# Recognition of RaiA by a minibinder

The site considered here on RaiA, a ribosome-associated translation inhibitor from Pseudomonadota, posed a problem of mixed chemistry. Strands lay beside a helix, with apolar side chains scattered among charged and polar ones. A 91-residue binder had to cover hydrophobic surface while compensating polar groups for the water they lost.

Target sequence: MKLPLQVSFHGIDRSEALENLIAKEVEGLHKFDADLISCRVAIESEGRHQNQGRECSVRVALNAPGHEFIMNTKNEDAHAAVRAAFDSLARQVKDNAAKRRGN

Starting binder: DNHITAEWAYFNEDGKPELLVYAEIDRKARRISLVAQRYDEDEDGDYYEGEVLAKKDVDISGFKSDDTEDLLELAEEYAEELYEAVKDKLQ

Modelled complex:
């Protein structure tokens, strides 16, 4: 099974390490839910250290039949933001399925 | 088909989770429902939702766009309002 993945960087340099981390996390999600259609990840730097905190914004958009899962994180460390986004996204997907059928 | 679920996770300076805002956007009903919950870590290092700190329901019948990006921008504004409203409770 293959899940289309797009990763984009805006205002921050591309990182092979981040791309590899993202690919691994997406593979994990796909093993959990084979009905996923696609995943898009955008990583942005908000004002490259123009004040005390250079924040990285990470947005993951995960499409499934009839539903879109969106996860947004902000963190000074881009790796932490990516890990946290996918940890929460995995929980969102798992919990949403369970809660919707826990009637 | 008409539902978007979105979450915003807010982390402290150490990169640890402190708040999760969950939103459900219903295009047909023209509503955004948001829940702000304490976001904690268990013994295995897995993150989970805890205490509900605030809720908000928004009627967006006056909002003209059905575009996903526009709806998400609007929902994010409400999520940030909730985060600021409950920030004192997180420490």
């Amino acid at each position: 099974m293959k899940l289309p993945l797009q990763v984009s960087f805006h205002g921050i340099d591309r990182s092979e390490a981040l791309e590899n981390l993202i690919a691994k996390e997406v593979e994990g999600l796909h093993k959990f839910d084979a009905d996923l259609i696609s995943c898009r990840v955008a990583i942005e730097s908000e004002g490259r250290h123009q004040n005390q905190g250079r924040e990285c914004s990470v947005r993951v958009a995960l499409n499934a039949p009839g539903h879109e899962f969106i996860m947004n994180t902000k963190n000074e460390d881009a790796h932490a933001a990516v890990r946290a986004a996918f940890d929460s996204l995995a929980r969102q997907v798992k919990d949403n399925a369970a809660k919707r059928r826990g009637n | 088909d008409n539902h978007i679920t979105a979450e915003w996770a807010y982390f402290n300076e150490d990169g640890k989770p402190e708040l999760l805002v969950y939103a459900e956007i219903d295009r047909k009903a023209r509503r955004i429902s948001l829940v702000a919950q304490r976001y904690d870590e268990d013994e295995d290092g897995d993150y989970y939702e805890g205490e509900v700190l605030a809720k908000k329901d928004v009627d967006i019948s006056g909002f003209k766009s059905d575009d996903t990006e526009d709806l998400l921008e609007l929902a994010e504004e409400y999520a940030e309002e909730l985060y600021e409203a409950v920030k004192d409770k997180l420490q």

Nothing here was measured; structures and outcomes alike were predicted. Each candidate was made from, and compared with, the best design so far, called the reference. Residues belong to the binder unless marked as the target's.

## Candidate 1

For the binder carrying p.Ala6Leu/p.Tyr48Phe, predicted association was on par with the starting design, which remained the reference. Neither had a well-defined position on the target, so the added hydrophobicity in strands 1 and 4 could not be interpreted through contacts.

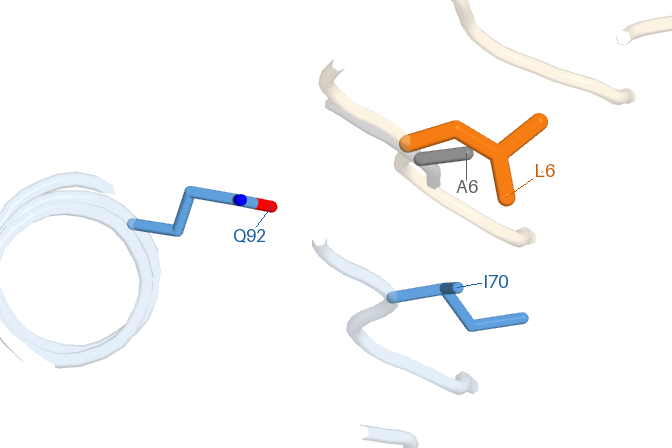
Substitution p.Ala6Leu with target Ile70 and Gln92 (old side chain gray, new orange, target residues blue). The close-ups each come from a single predicted structure, whose polar contacts are dashed; only those that persist from model to model count as bonds in the text.

## Candidate 2

With p.Ala9Ile/p.Tyr22Glu, the binder ranked far above the reference in predicted binding and replaced it. A defined complex emerged: Ile9 in strand 1 formed a backbone hydrogen bond with target Asn72 and lay against target Thr73 and Ala84. Glu22 in strand 2 only grazed target Gln92. Isoleucine plausibly bridged the target's strand and helix where alanine was too short, although removing Tyr22 may also have mattered.

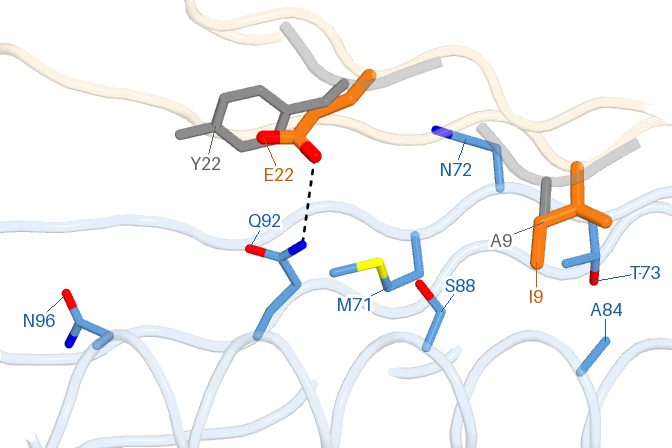
Substitutions p.Ala9Ile/p.Tyr22Glu with target Met71, Asn72, Thr73, Ala84, Ser88 and Gln92.

## Candidate 3

Against the reference, p.Ile4Val/p.Glu76Met was predicted to lose on binding and was discarded. Ile4 in strand 1 had brushed target His67, Glu68 and Ile70, and Glu76 in the helix had brushed target Arg59 and Lys74. Afterward the binder could not be placed reliably, a loss that such faint contacts did not readily explain.

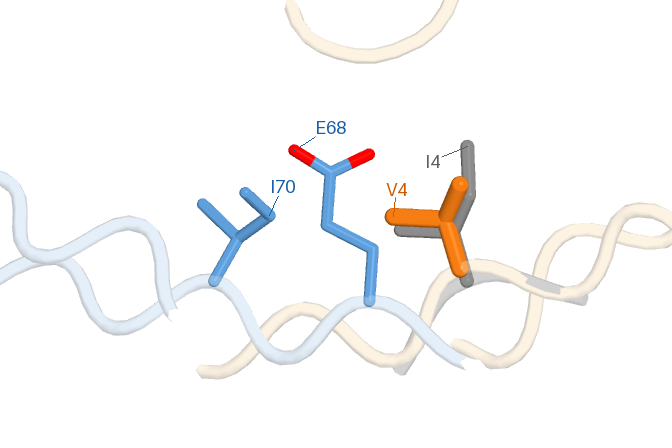
Substitution p.Ile4Val with target Glu68 and Ile70.

## Candidate 4

The p.Ile4Asn/p.Leu72Gly variant was dropped, with far worse predicted binding. Leu72 in the helix had rested on target Ile70, which Ile4 also skimmed, and no defined complex survived. Both substitutions removed apolar surface, and glycine may also have loosened the helix.

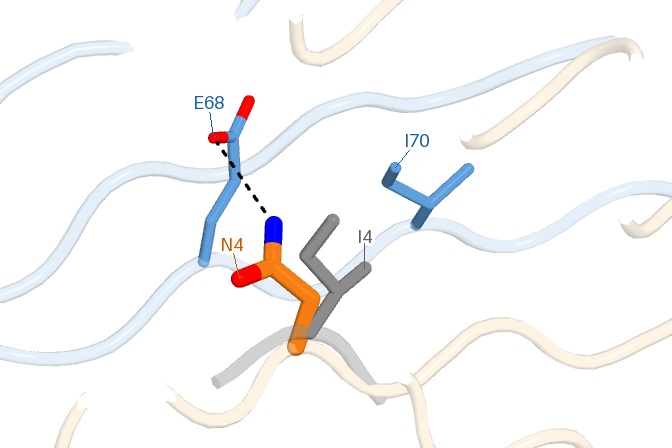
Substitution p.Ile4Asn with target Glu68 and Ile70.

## Candidate 5

For the binder carrying p.Ile4Asn/p.Ala6Trp, modelled association was disfavored, and the reference stood. Trp6 covered target Ile70, which alanine had hardly reached, while Asn4 lost touch with it. His3 and Tyr39 gained hydrogen bonds to the target backbone. These additions did not explain the decline; a polar residue at position 4 may have outweighed them.

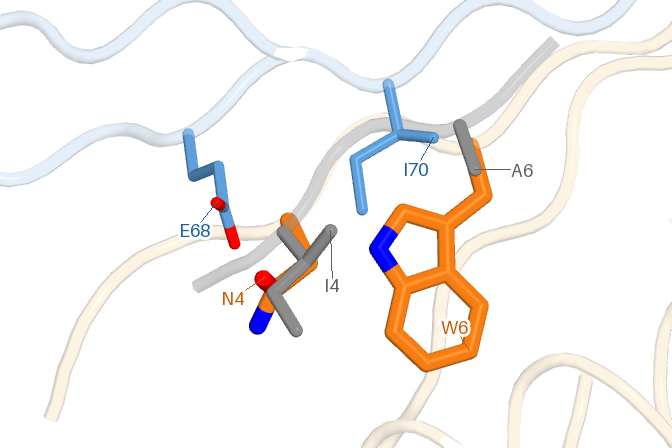
Substitutions p.Ile4Asn/p.Ala6Trp with target Glu68 and Ile70.

## Candidate 6

With p.Ile4Ser/p.Leu72Gln, the binder ranked below the reference in predicted binding and was set aside. Two aliphatic neighbors of target Ile70 became neutral polar residues, and the binding geometry became uncertain. Hydrophobic contact was probably surrendered with nothing gained in exchange.

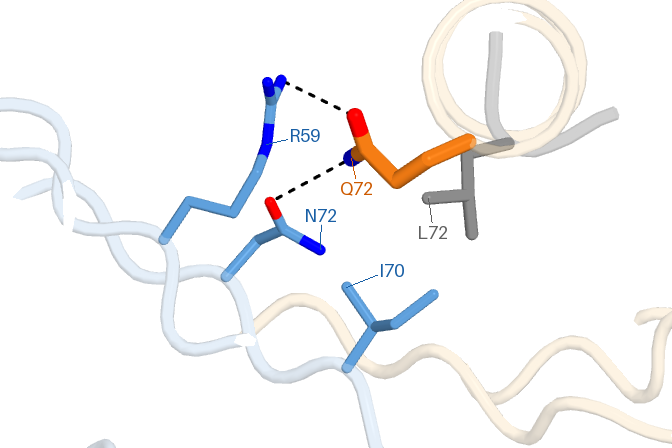
Substitution p.Leu72Gln with target Arg59, Ile70 and Asn72.

## Candidate 7

Against the reference, p.Glu7Phe/p.Gly15Asn/p.Leu72Phe tied on predicted binding and was not adopted. In strand 1, Phe7 kept the backbone pairing with target Ile70 and Asn72 but traded glutamate's hydrogen bonds to target Ser88 and Gln92 for contact with target Leu89. Asn15 bonded to target Asn75, which the loop glycine had only grazed, and Phe72 spread beyond target Ile70 onto target Arg59, Met71 and Asn72. Salt bridges appeared elsewhere while Ile9 lost its backbone bond, so gains and losses may have cancelled.

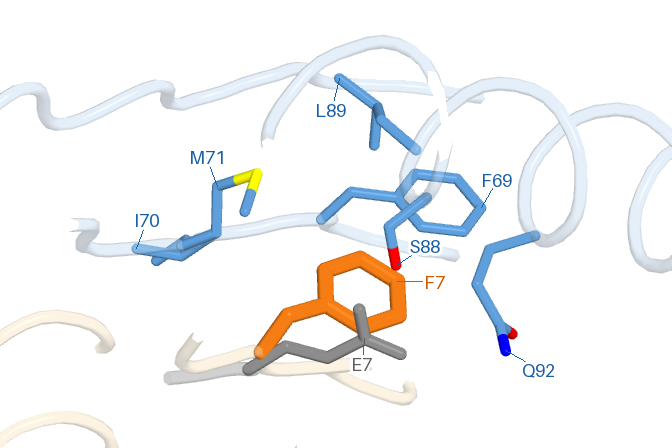
Substitution p.Glu7Phe with target Phe69, Ile70, Met71, Ser88, Leu89 and Gln92.

## Candidate 8

The p.Thr5Phe/p.Ile9Trp variant was rejected, its computed binding being far worse. Thr5 in strand 1 had paired with the backbone of target Glu68 and Ile70 and hydrogen-bonded to target His67, while Ile9 had fitted against target Thr73 and Ala84. With aromatic rings at both positions, no dependable arrangement remained, perhaps because their bulk held the strands apart.

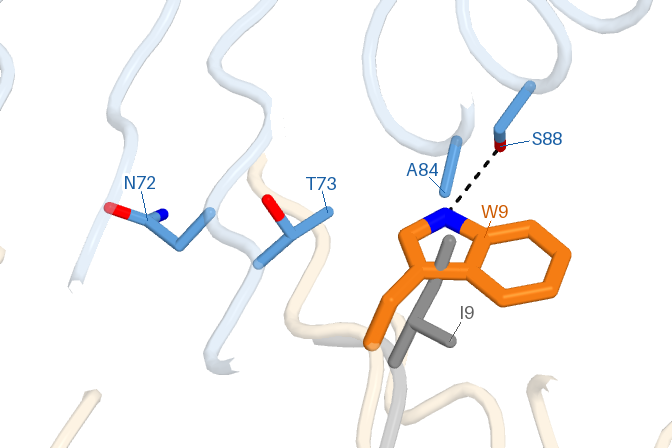
Substitution p.Ile9Trp with target Asn72, Thr73, Ala84 and Ser88.

## Candidate 9

For the binder carrying p.Glu7Asp/p.Glu24Ala, predicted association matched that of the reference, which was retained. The shorter Asp7 preserved strand pairing and the bond to target Ser88 but no longer reached target Gln92. Ala24 in strand 2 gave up a marginal contact with target His67. Elsewhere, Glu41 gained a salt bridge to target Arg83 while Tyr39 released target Arg91, apparently an even exchange.

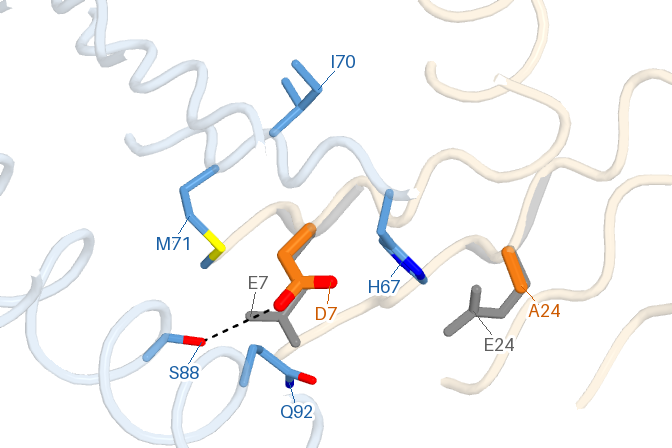
Substitutions p.Glu7Asp/p.Glu24Ala with target His67, Ile70, Met71, Ser88 and Gln92.

## Candidate 10

With p.Ile4Leu/p.Glu7Asp, the binder ranked above the reference in predicted binding and took its place. Leu4 settled against target Glu68 and Ile70, which isoleucine had merely skimmed, and His3 gained a backbone bond with target Gly66. Asp7 this time kept the bond to target Gln92 rather than Ser88, and Tyr39 again released target Arg91. Since aspartate had accompanied a tie before, leucine's different branching was the likelier contributor, though it was never tested alone.

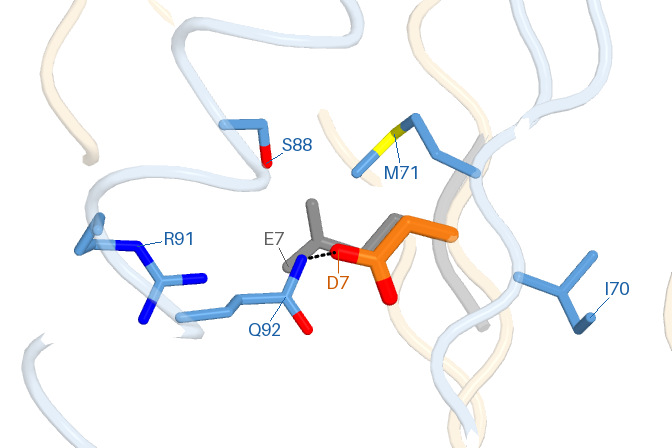
Substitution p.Glu7Asp with target Ile70, Met71, Ser88, Arg91 and Gln92.

## Candidate 11

Against the reference, p.Asp1Ser/p.Leu72Glu won on predicted binding and was carried forward. Glu72 retained leucine's contact with target Ile70, added a hydrogen bond to target Asn72, and replaced Glu69 as the salt-bridge partner of target Arg59. Its charge may have supplied what glutamine had lacked. Unlike Asp1, the terminal Ser1 lightly touched target Gly66, His67 and Glu68, while Arg27 and Thr68 gained polar bonds to target Glu68. Either substitution could have contributed.

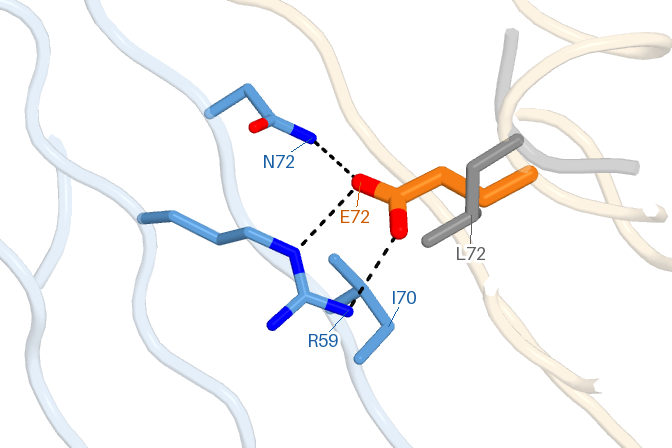
Substitution p.Leu72Glu with target Arg59, Ile70 and Asn72.

## Candidate 12

The p.Ile9Ser/p.Glu49Tyr variant was dropped for weaker predicted binding. Ser9 kept the backbone bond and contact with target Thr73 but lost isoleucine's reach to target Met71 and Ala84. Tyr49 in strand 4 still lay against target Arg91, without glutamate's salt bridge. Both apolar packing and charge pairing thus diminished, and their costs could not be separated.

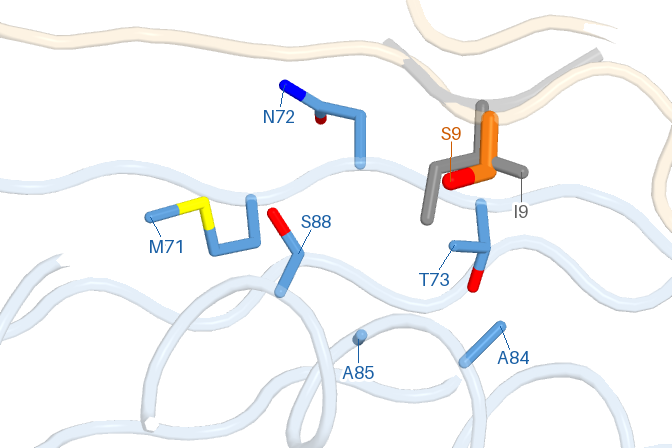
Substitution p.Ile9Ser with target Met71, Asn72, Thr73, Ala84, Ala85 and Ser88.

## Candidate 13

For the binder carrying p.Pro17Gly/p.Glu73Asp/p.Tyr83Leu, computed association was favored, making it the new reference. Gly17 lost the loop proline's slight contact with target Ala84, and helix positions 73 and 83 had no persistent target contact before or after. Asp7 gained a hydrogen bond to target Ser88, but the contacts otherwise left the improvement unexplained.

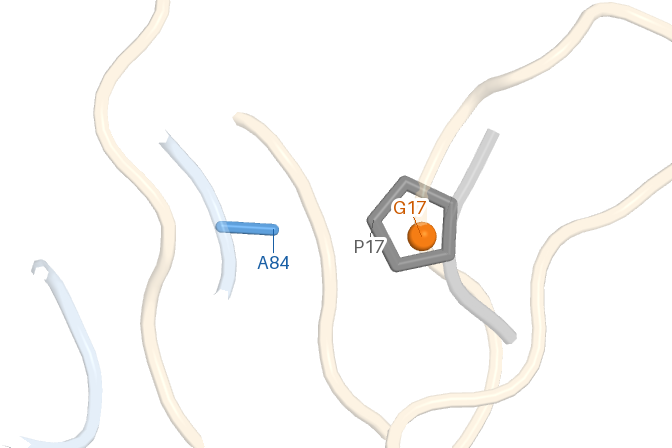
Substitution p.Pro17Gly with target Ala84.

## Candidate 14

With p.Trp8Phe/p.Glu72Tyr, the binder fell far below the reference in predicted binding and was discarded. It docked differently: Phe8 in strand 1 met target Ile70, whereas tryptophan had covered target Asn72. Tyr72 abandoned glutamate's partners, target Arg59 and Asn72, for target Gly66, His67 and Glu68. One or both of the replaced residues had probably helped to fix the alignment.

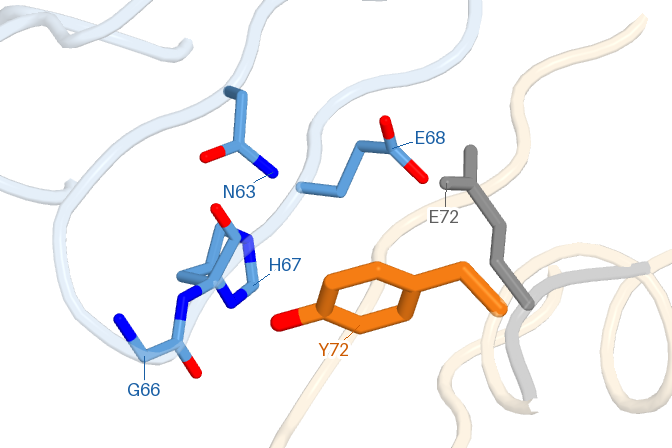
Substitution p.Glu72Tyr, with the old binder superimposed on the new pose, beside target Asn63, Gly66, His67 and Glu68.

## Candidate 15

Against the reference, p.Val35Thr/p.Glu76Tyr was predicted to tie on binding and was not kept. Neither position, in strand 3 and the helix respectively, engaged the target consistently before or after. Thr68 lost its contact with target Ile70 at no evident cost.

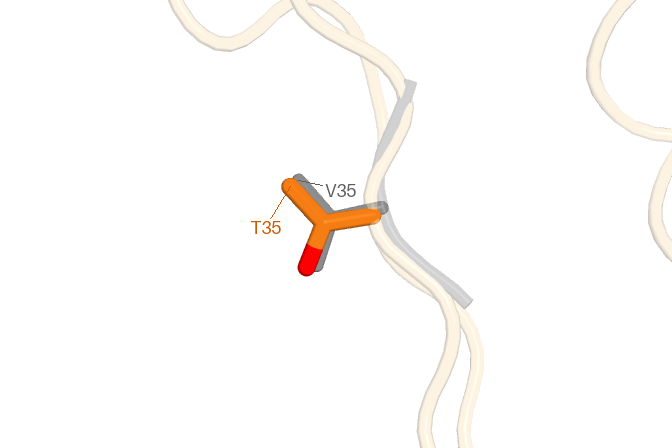
Substitution p.Val35Thr, with no target residue close enough to be drawn.

## Candidate 16

The p.His3Met/p.Glu22Tyr/p.Glu72Leu variant was rejected, with far weaker modelled binding. Met3 in strand 1 preserved histidine's contacts with target His67 and Glu68, and position 22 stayed at the fringe near target Gln92. Leu72 rested on target Ile70 but forfeited the bonds to target Arg59 and Asn72, although Glu69 recovered its salt bridge. The result was consistent with earlier gains involving glutamate at 22 and 72, without isolating either.

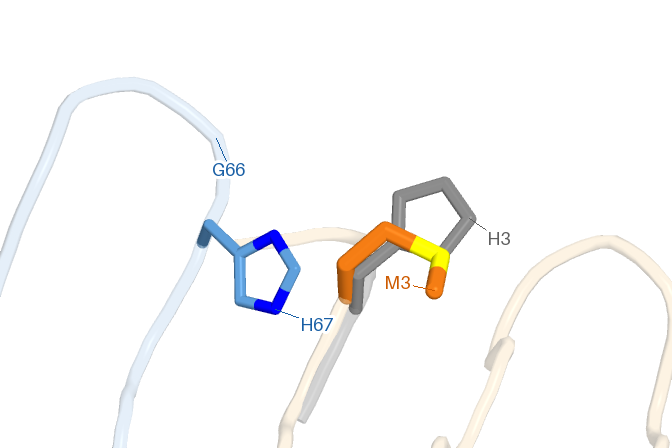
Substitution p.His3Met with target Gly66 and His67.

## Candidate 17

For the binder carrying p.Leu4Thr/p.Arg27Pro, predicted association was disfavored, and the reference stood. Thr4 contacted target Ile70 instead of target Glu68, and Pro27 removed a loop's salt bridge to that same glutamate. Thr68 also lost its hydrogen bond there, suggesting a penalty for leaving this carboxylate without partners.

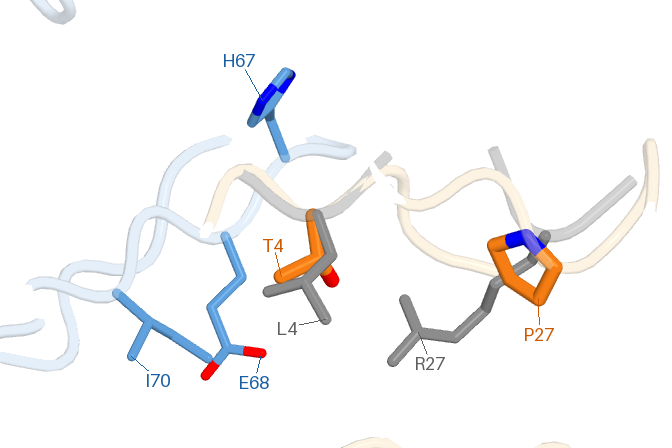
Substitutions p.Leu4Thr/p.Arg27Pro with target His67, Glu68 and Ile70.

## The resulting design

Candidate 13 was the best overall, far ahead of the start in predicted binding and with a confidently modelled interface. It combined the substitutions of candidates 2, 10, 11 and 13.

Final binder: SNHLTADWIYFNEDGKGELLVEAEIDRKARRISLVAQRYDEDEDGDYYEGEVLAKKDVDISGFKSDDTEDLEDLAEEYAEELLEAVKDKLQ

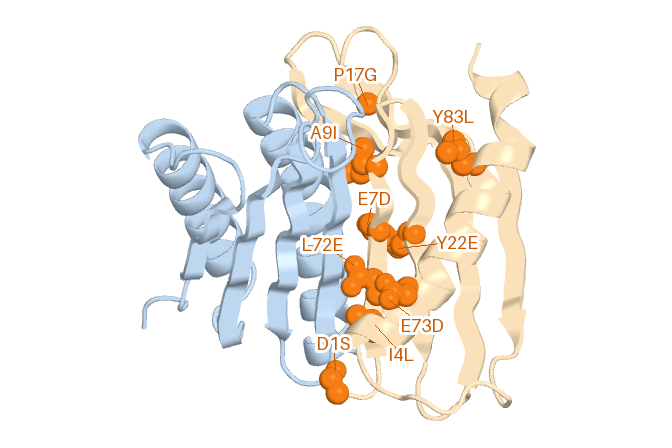
The final complex, with the target pale blue, the binder pale orange and side chains differing from the start as orange spheres.

## What the target wanted

The predictions favored a binder strand paired with target residues 68 to 72 through the backbone of His3, Thr5, Asp7 and Ile9. Side-chain preferences, inferred from combined substitutions, were for medium-sized aliphatic residues at 4 and 9: leucine beside target Glu68, and isoleucine among target Met71, Thr73 and Ala84. Position 7 tolerated either acid or phenylalanine. Aromatic Trp8, Phe11, Tyr39 and Tyr47 covered the adjoining strand and helix.

Around this core, the favored design paired opposite charges: Glu72 with target Arg59, Arg27 with target Glu68, and Glu49 with target Arg91. The predictions argued against removing those pairs, placing small or polar residues at 4 or 9, crowding 5 and 9 with large rings and, less certainly, restoring Tyr22.